User: The target is the FlgD/Vpr Ig-like domain-containing protein from a Poribacteria bacterium, possibly just one domain of it.

Target sequence: MWDYRSVDEPSSVESRGKKLVTLGQIKRTQLFQNYPNPFNPETWIPYRLADASDVQITIYDARGTVVRQLDLGHQRAGAYQTRGRAAHWDGTNETGEKVSSGVYFYQLQADNVSLLRKMVILQ

Starting binder: DKELIALIVRIYIRFVVKNGLEEWDDDIPLTIYEDDGNIYLIFYTKDKEVAKKFWEEIKKELQ

Predicted starting complex, target first:
């Protein structure tokens, strides 16, 4: 079952008798643009959780290959936007090697929601 | 459904790169929400033609 909307569309889409959950909960769970962006060598990934969730961030390269996974564990609802609370990526892959300069994508996975954005590293 | 979500993520990334959208100043977020066996996708863009192309690519890849 598939629904979509662009930013230009109305606030909700209904599919097969189910209303799209862009209502309430999805609106409050948010993934924000990383800062700095572009970055060298590290960045912070701010987000907000509508509900207590098990949180993981996955970083992909431009080919869609996983570069790094950050397991943030179980987190309470709230804002994770300041440097002390936001997720942190140092521009390295799982073996600690610096990744190439370029475009990367980060995915916030919080229980049943995934949000994706892009970022640029210059190193 | 972790495997299906991972496939959708790869399709999204490939679409963004193939269409040169990674060089846009505007962010192009994707939200994937799973509820009661259904998967809902929200692709945020100001350009309706890009959104339409994305949906066509998703439908083609997931036939």
């Amino acid at each position: 079952m598939w629904d979509y909307r662009s930013v230009d569309e109305p606030s909700s889409v209904e599919s097969r008798g189910k209303k799209l959950v862009t209502l309430g909960q999805i609106k409050r769970t948010q993934l924000f643009q990383n800062y700095p962006n572009p970055f060298n060598p590290e960045t912070w990934i701010p987000y907000r959780l509508a509900d207590a969730s098990d949180v993981q961030i996955t970083i992909y390269d431009a080919r869609g290959t996983v570069v790094r996974q950050l397991d943030l564990g179980h987190q309470r609802a709230g804002a994770y936007q300041t440097r002390g609370r936001a997720a942190h990526w140092d521009g390295t892959n799982e073996t600690g090697e610096k990744v190439s300069s370029g475009v990367y994508f980060y995915q916030l996975q919080a229980d049943n929601v995934s949000l994706l954005r892009k970022m640029v590293i210059l190193q | 459904d972790k495997e299906l979500i991972a496939l959708i993520v790869r399709i999204y990334i490939r679409f963004v790169v193939k269409n040169g959208l990674e060089e846009w100043d505007d962010d192009i977020p994707l939200t994937i929400y799973e509820d009661d066996g259904n998967i809902y996708l929200i692709f945020y863009t100001k350009d309706k033609e890009v959104a339409k192309k994305f949906w066509e690519e998703i439908k083609k890849e997931l036939q």

Every structure and binding effect here comes from a computer prediction, not a measurement. What does L21D do in the first round?

Advisor: It is predicted to weaken binding. The binder's loop residue Leu21 only grazes target Lys118, and aspartate finds no lasting partner. Neighboring binder Glu22 also loses its contact with target Val103, so the mutation may unsettle the loop. The starting design remains the reference, the best so far, on which each round builds.

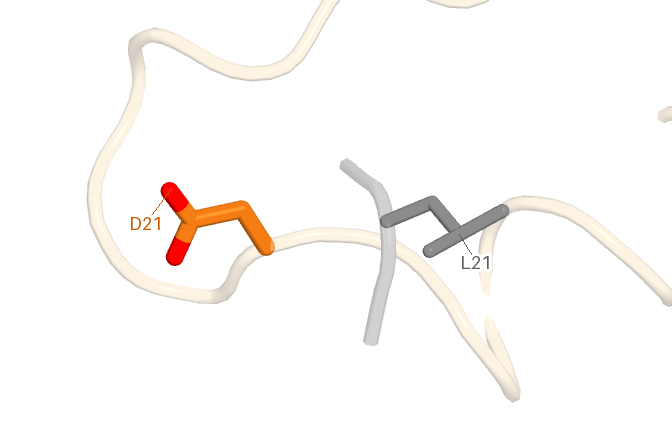
L21D, with the old binder overlaid on the new pose and no target residue near enough to draw; close-ups show old side chains in gray, new ones in orange and target residues in blue. Dashes in these pictures mark polar contacts in a single prediction; the text counts only contacts that most of the models share.

User: What about Y12F+E22D?

Advisor: Predicted binding becomes much weaker, and the pair is dropped. In the reference, the binder's first helix sets Tyr12 against target Phe105 and Leu116, while Glu22 meets target Val103. The mutant cannot be placed reliably, so either the missing hydroxyl or the shorter acid could be responsible.

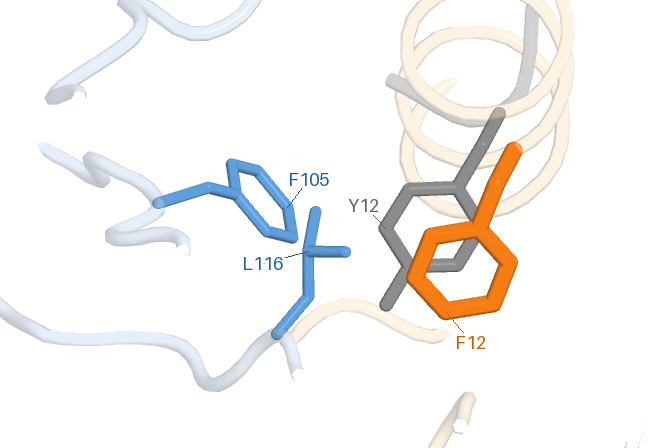
Y12F with target Phe105 and Leu116.

User: And K48P+W55F, in the second helix?

Advisor: These are predicted to weaken binding and are not kept. Binder position 48 has no stable target contact either way, and Phe55 rests against target Tyr4 as Trp55 does. The contacts leave the loss unexplained, though proline can disturb a helix and phenylalanine offers a smaller ring.

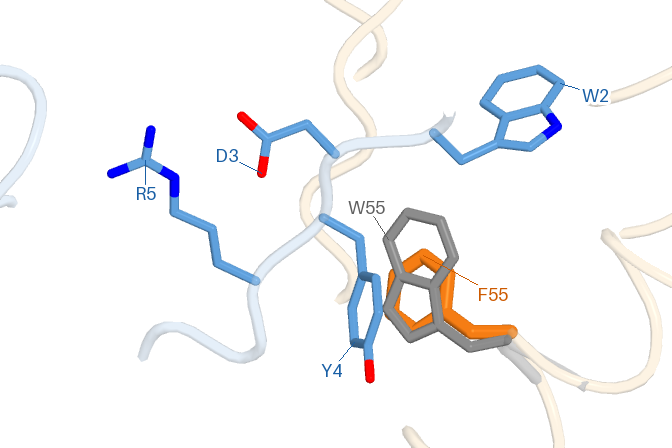
W55F with target Trp2, Asp3, Tyr4 and Arg5.

User: How does Y33F+K48A fare?

Advisor: A large loss of binding is predicted, so the reference stays. Tyr33, on the binder's first strand, lies against target Ile26, Asn112 and Val113, while Lys48 has no regular partner. That makes the lost hydroxyl a suspect, but the mutant's placement is uncertain and neither mutation is tested alone.

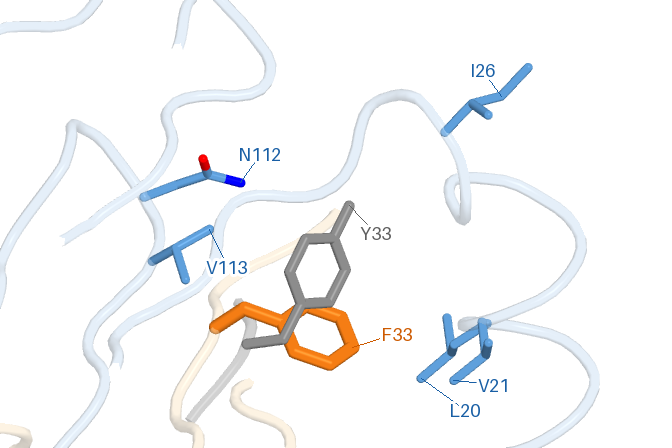
Y33F with target Leu20, Val21, Ile26, Asn112 and Val113.

User: What happens with V9W?

Advisor: It is predicted to weaken binding, and valine stays. Val9, in the binder's first helix, nestles against target Tyr60 and Leu116. With tryptophan, no dependable bound arrangement emerges; the ring is plausibly too bulky for this hydrophobic spot.

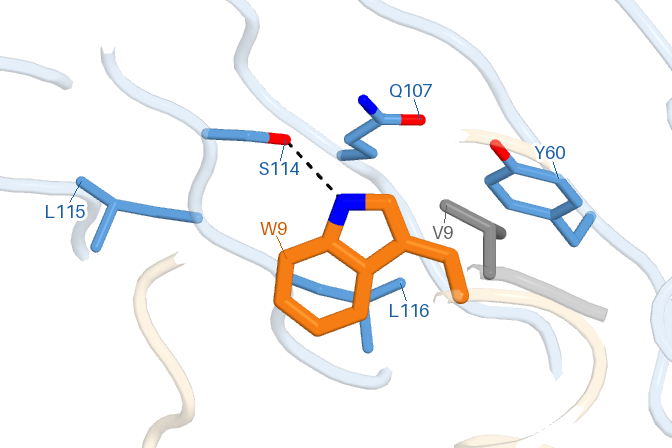
V9W with target Tyr60, Gln107, Ser114, Leu115 and Leu116.

User: What does T31G+F43W do on the binder's strands?

Advisor: Predicted binding is essentially unchanged, and neither is carried forward. Binder Thr31 leans on target Leu115, whereas glycine only skims Ser114 and Leu115. Binder position 43 trades faint contacts with target Ser6 and Val7 for faint ones with Tyr4 and Arg5. Binder Asp27 gains a backbone hydrogen bond to target Arg117, so small gains and losses may cancel.

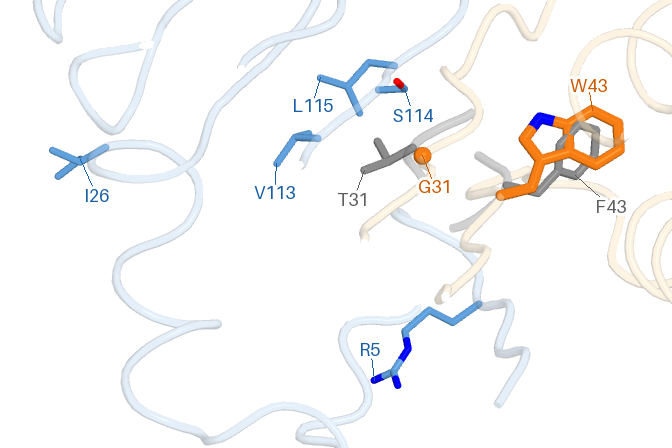
T31G+F43W with target Arg5, Ile26, Val113, Ser114 and Leu115.

User: And I42E+F43L?

Advisor: This pair is predicted to strengthen binding and becomes the reference. On the binder's second strand, Ile42 has no lasting target contact and Phe43 only marginal ones. After a shift in pose, Glu42 forms a salt bridge with target Arg5, and the backbone of Leu43 hydrogen-bonds to that arginine's backbone. Complementary charge and strand pairing could both contribute.

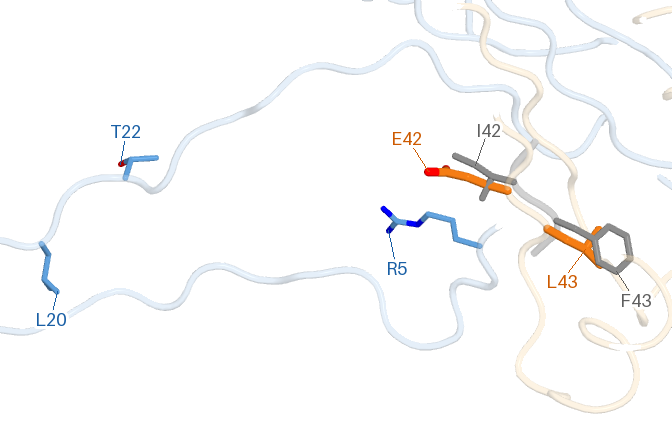
I42E+F43L with target Arg5, Leu20 and Thr22.

User: What comes of I5V+I13L in the first helix?

Advisor: They are predicted to weaken binding sharply and are discarded. Binder position 5 brushes target Gln107 and Ser114 either way. Binder Ile13 fits against target Tyr60, Ala62, Gly64 and Phe105, but leucine reaches only the aromatic residues. Binder Trp55 gains contact with target Ser6, evidently without compensating. Isoleucine's branching may suit this surface better, although I5V could share the blame.

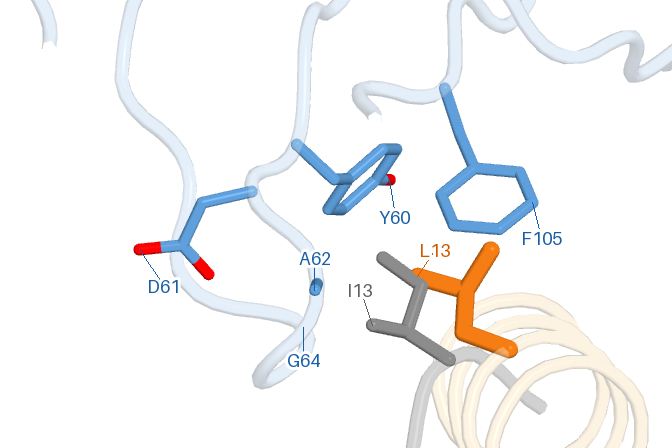
I13L with target Tyr60, Asp61, Ala62, Gly64 and Phe105.

User: How about V9E+D25N?

Advisor: The prediction is far weaker binding, so the reference holds. Binder Val9 sits against target Tyr60 and Leu116, and loop residue Asp25 lightly touches target Lys118. The mutant has no trustworthy pose. Burying a charge at position 9 is probably costly, but removing one near the lysine could matter too.

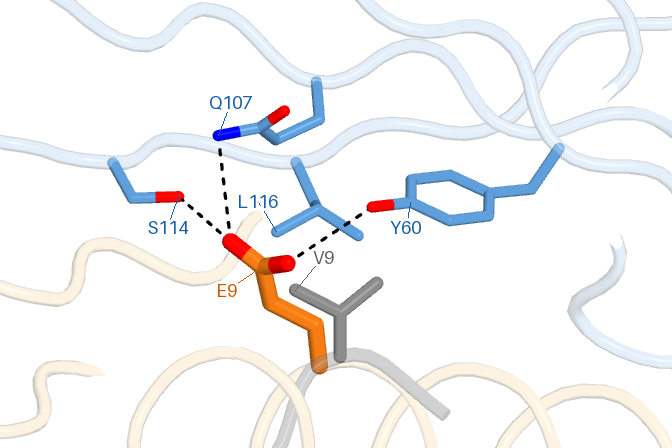
V9E with target Tyr60, Gln107, Ser114 and Leu116.

User: What is the effect of D27E+L30A?

Advisor: Binding is predicted to weaken greatly, and both are rejected. Binder Asp27 makes a salt bridge from its loop to target Arg117. Leu30, on the binder's first strand, meets target Leu116 through both side chain and backbone hydrogen bonding. The mutant's position is unresolved; lengthening the acid and trimming the leucine might each disturb the fit.

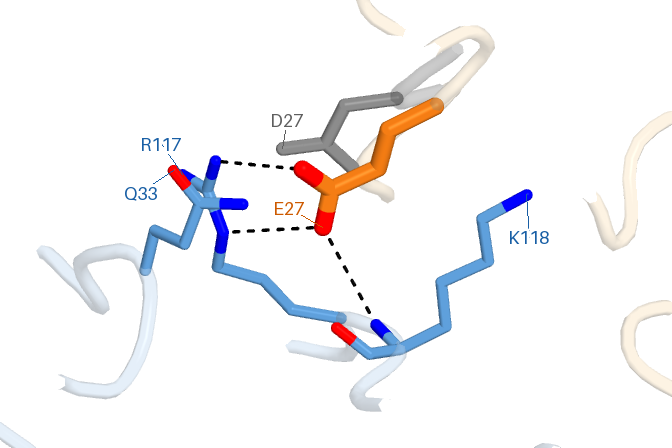
D27E with target Gln33, Arg117 and Lys118.

User: And T31I+K52Q?

Advisor: They make little difference to predicted binding and are not adopted. Binder Thr31 now only skims target Val113, Ser114 and Leu115, and isoleucine settles more firmly against Leu115. In the binder's second helix, Gln52 loses the faint contact that Lys52 makes with target Tyr4. Closer packing at one spot need not improve the whole interface.

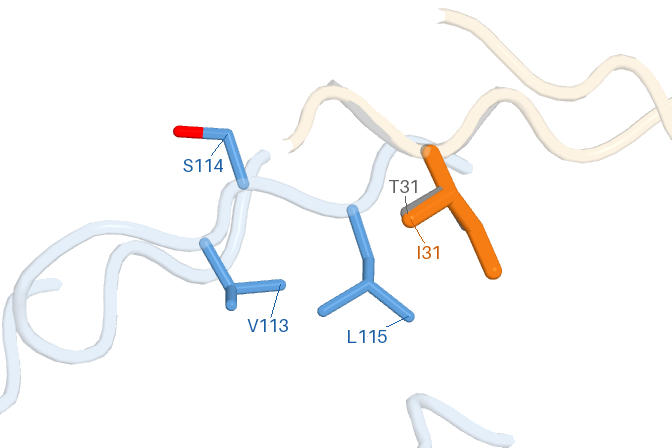
T31I with target Val113, Ser114 and Leu115.

User: What does K59R do?

Advisor: It is predicted to strengthen binding and joins the reference. Neither lysine nor arginine holds a target contact from this spot in the binder's second helix. The pose shifts, but direct contacts do not explain the gain.

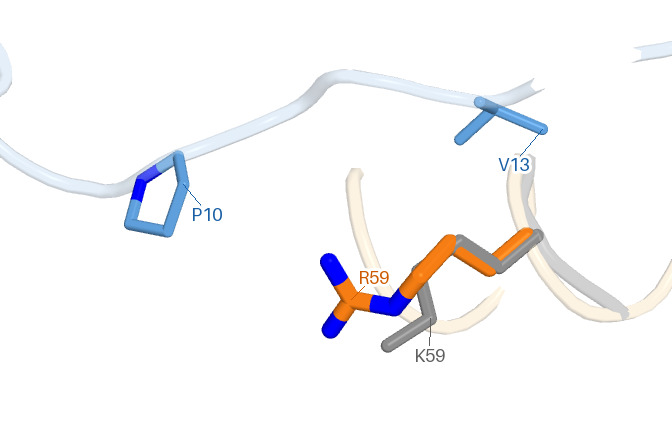
K59R, with the old binder overlaid on the new pose, and target Pro10 and Val13.

User: How does W24V+T31V turn out?

Advisor: Stronger binding is predicted, and both are carried forward. The binder's loop residue Trp24 just grazes target Lys118, whereas valine tucks against Pro38 and Val120. Binder Val31 keeps threonine's contact with target Leu115, and binder Val16 gains one with Lys118. A compact hydrophobic residue may let the loop sit better, though the two mutations cannot be credited separately.

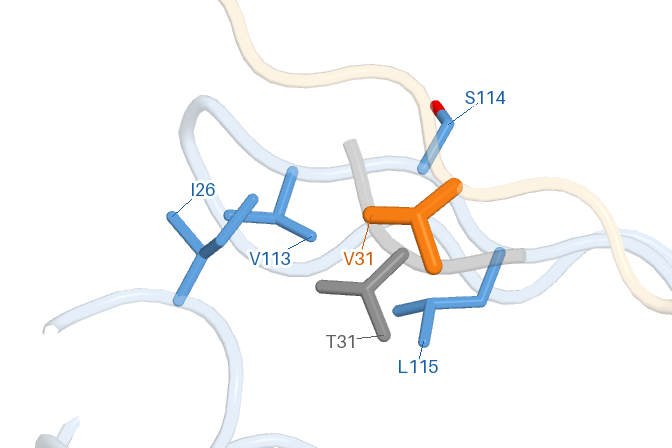
T31V with target Ile26, Val113, Ser114 and Leu115.

User: What about N38E?

Advisor: Predicted binding stays about level, so the reference keeps asparagine. On the binder's second strand, Asn38 brushes target Lys19 and Val21, and glutamate brushes only Lys19. Elsewhere, binder Lys48 picks up target Asp8. An acid near a lysine seems to offer little when they scarcely meet.

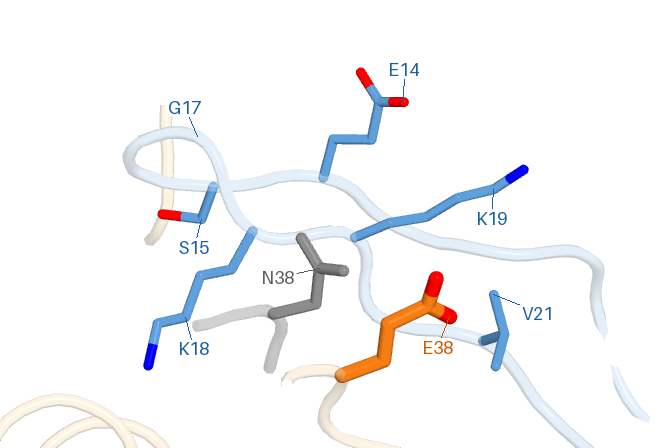
N38E with target Glu14, Ser15, Gly17, Lys18, Lys19 and Val21.

User: And L30A by itself?

Advisor: This is predicted to weaken binding, so leucine stays. Binder Ala30 retains both the backbone hydrogen bond and contact with target Leu116, but binder Ile32 loses its own contact with that residue. Leucine's bulk probably supports a hydrophobic cluster there. It may also account for part of the D27E+L30A loss, though the reference has since changed.

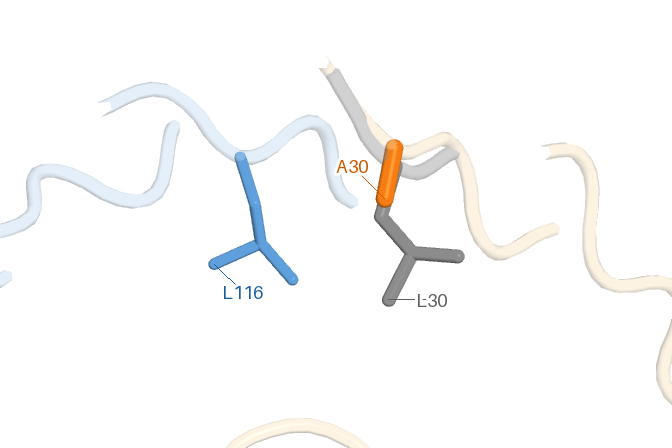
L30A with target Leu116.

User: What happens with V17A?

Advisor: Predicted binding weakens, and the mutation is dropped. Val17, in the binder's first helix, touches target Ala62 and Phe105. Alanine holds neither contact and the pose shifts, suggesting that a methyl group is too short to reach this patch.

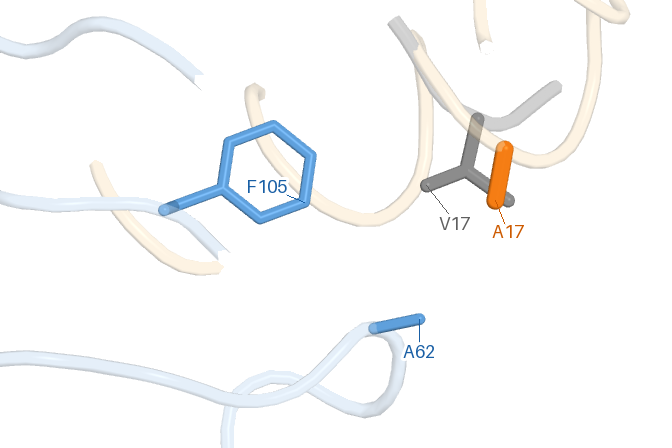
V17A with target Ala62 and Phe105.

User: What does L41I+K52E do?

Advisor: The pair is predicted to strengthen binding and becomes the reference. Binder Leu41 rests on target Trp2; in the shifted pose, Ile41 lies against Tyr4 and makes backbone hydrogen bonds with Asp3 and Arg5. The pairing extends along the strand, joining binder Ile39 to target Met1 and Asp3, and binder Leu43 to target Val7, although binder Ile32 loses target Leu116. Isoleucine's preference for strands may help. Binder position 52 has no stable target contact either way, but an indirect effect remains possible.

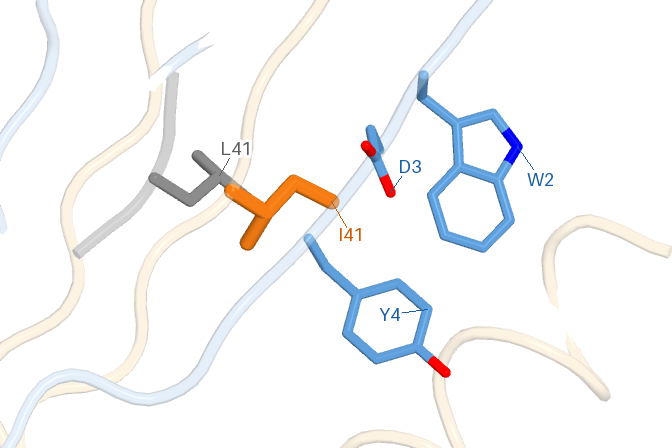
L41I with target Trp2, Asp3 and Tyr4.

User: Which design is best overall?

Advisor: The one carrying W24V+T31V+L41I+I42E+F43L+K52E+K59R. It is predicted to bind far more strongly than the starting design, and its interface is modelled with confidence.

Final binder: DKELIALIVRIYIRFVVKNGLEEVDDDIPLVIYEDDGNIYIELYTKDKEVAEKFWEEIRKELQ

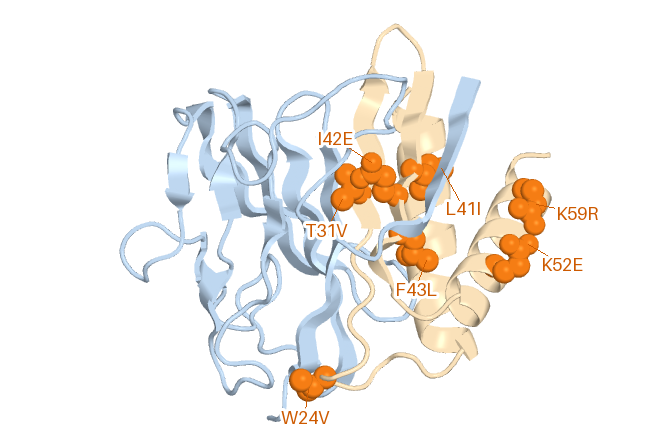
The whole final complex, with the target pale blue, the binder pale orange and side chains that differ from the start as orange spheres.

User: What does this target want from a binder?

Advisor: The predictions favor backbone pairing with two target strands. Binder Leu30, Ile32 and Glu34 pair with target Leu116, Ser114 and Asn112, while binder Ile39, Ile41, Leu43 and Thr45 run along target Met1 to Val7. Leucine suits position 30 and strand-forming isoleucine appears to suit 41, whereas 31 seems fairly tolerant.

They also favor well-fitted hydrophobic side chains on the target surface around Tyr60, Ala62, Phe105 and Leu116, supplied by binder Val9, Tyr12, Ile13, Val16 and Val17. In the binder's loop, compact Val24 fits target Pro38 and Val120.

Acids belong where they reach arginines. In the final model, binder Asp27 pairs with target Arg117, and binder Glu42 with target Arg5, Arg16 and Arg28. Binder Tyr33 hydrogen-bonds to target Arg16. The binder's second helix covers the target's first residues, with Ile58 and Leu62 on Trp2, Trp55 against Tyr4 and Arg5, and Arg59 now hydrogen-bonded to Tyr4.

The predictions argue against a bulky ring at binder position 9, alanine at 17 or 30, and aspartate at 21. On evidence from paired mutations only, they also caution against a charge at 9, leucine at 13, a longer acid at 27, and removing the hydroxyl from Tyr12 or Tyr33.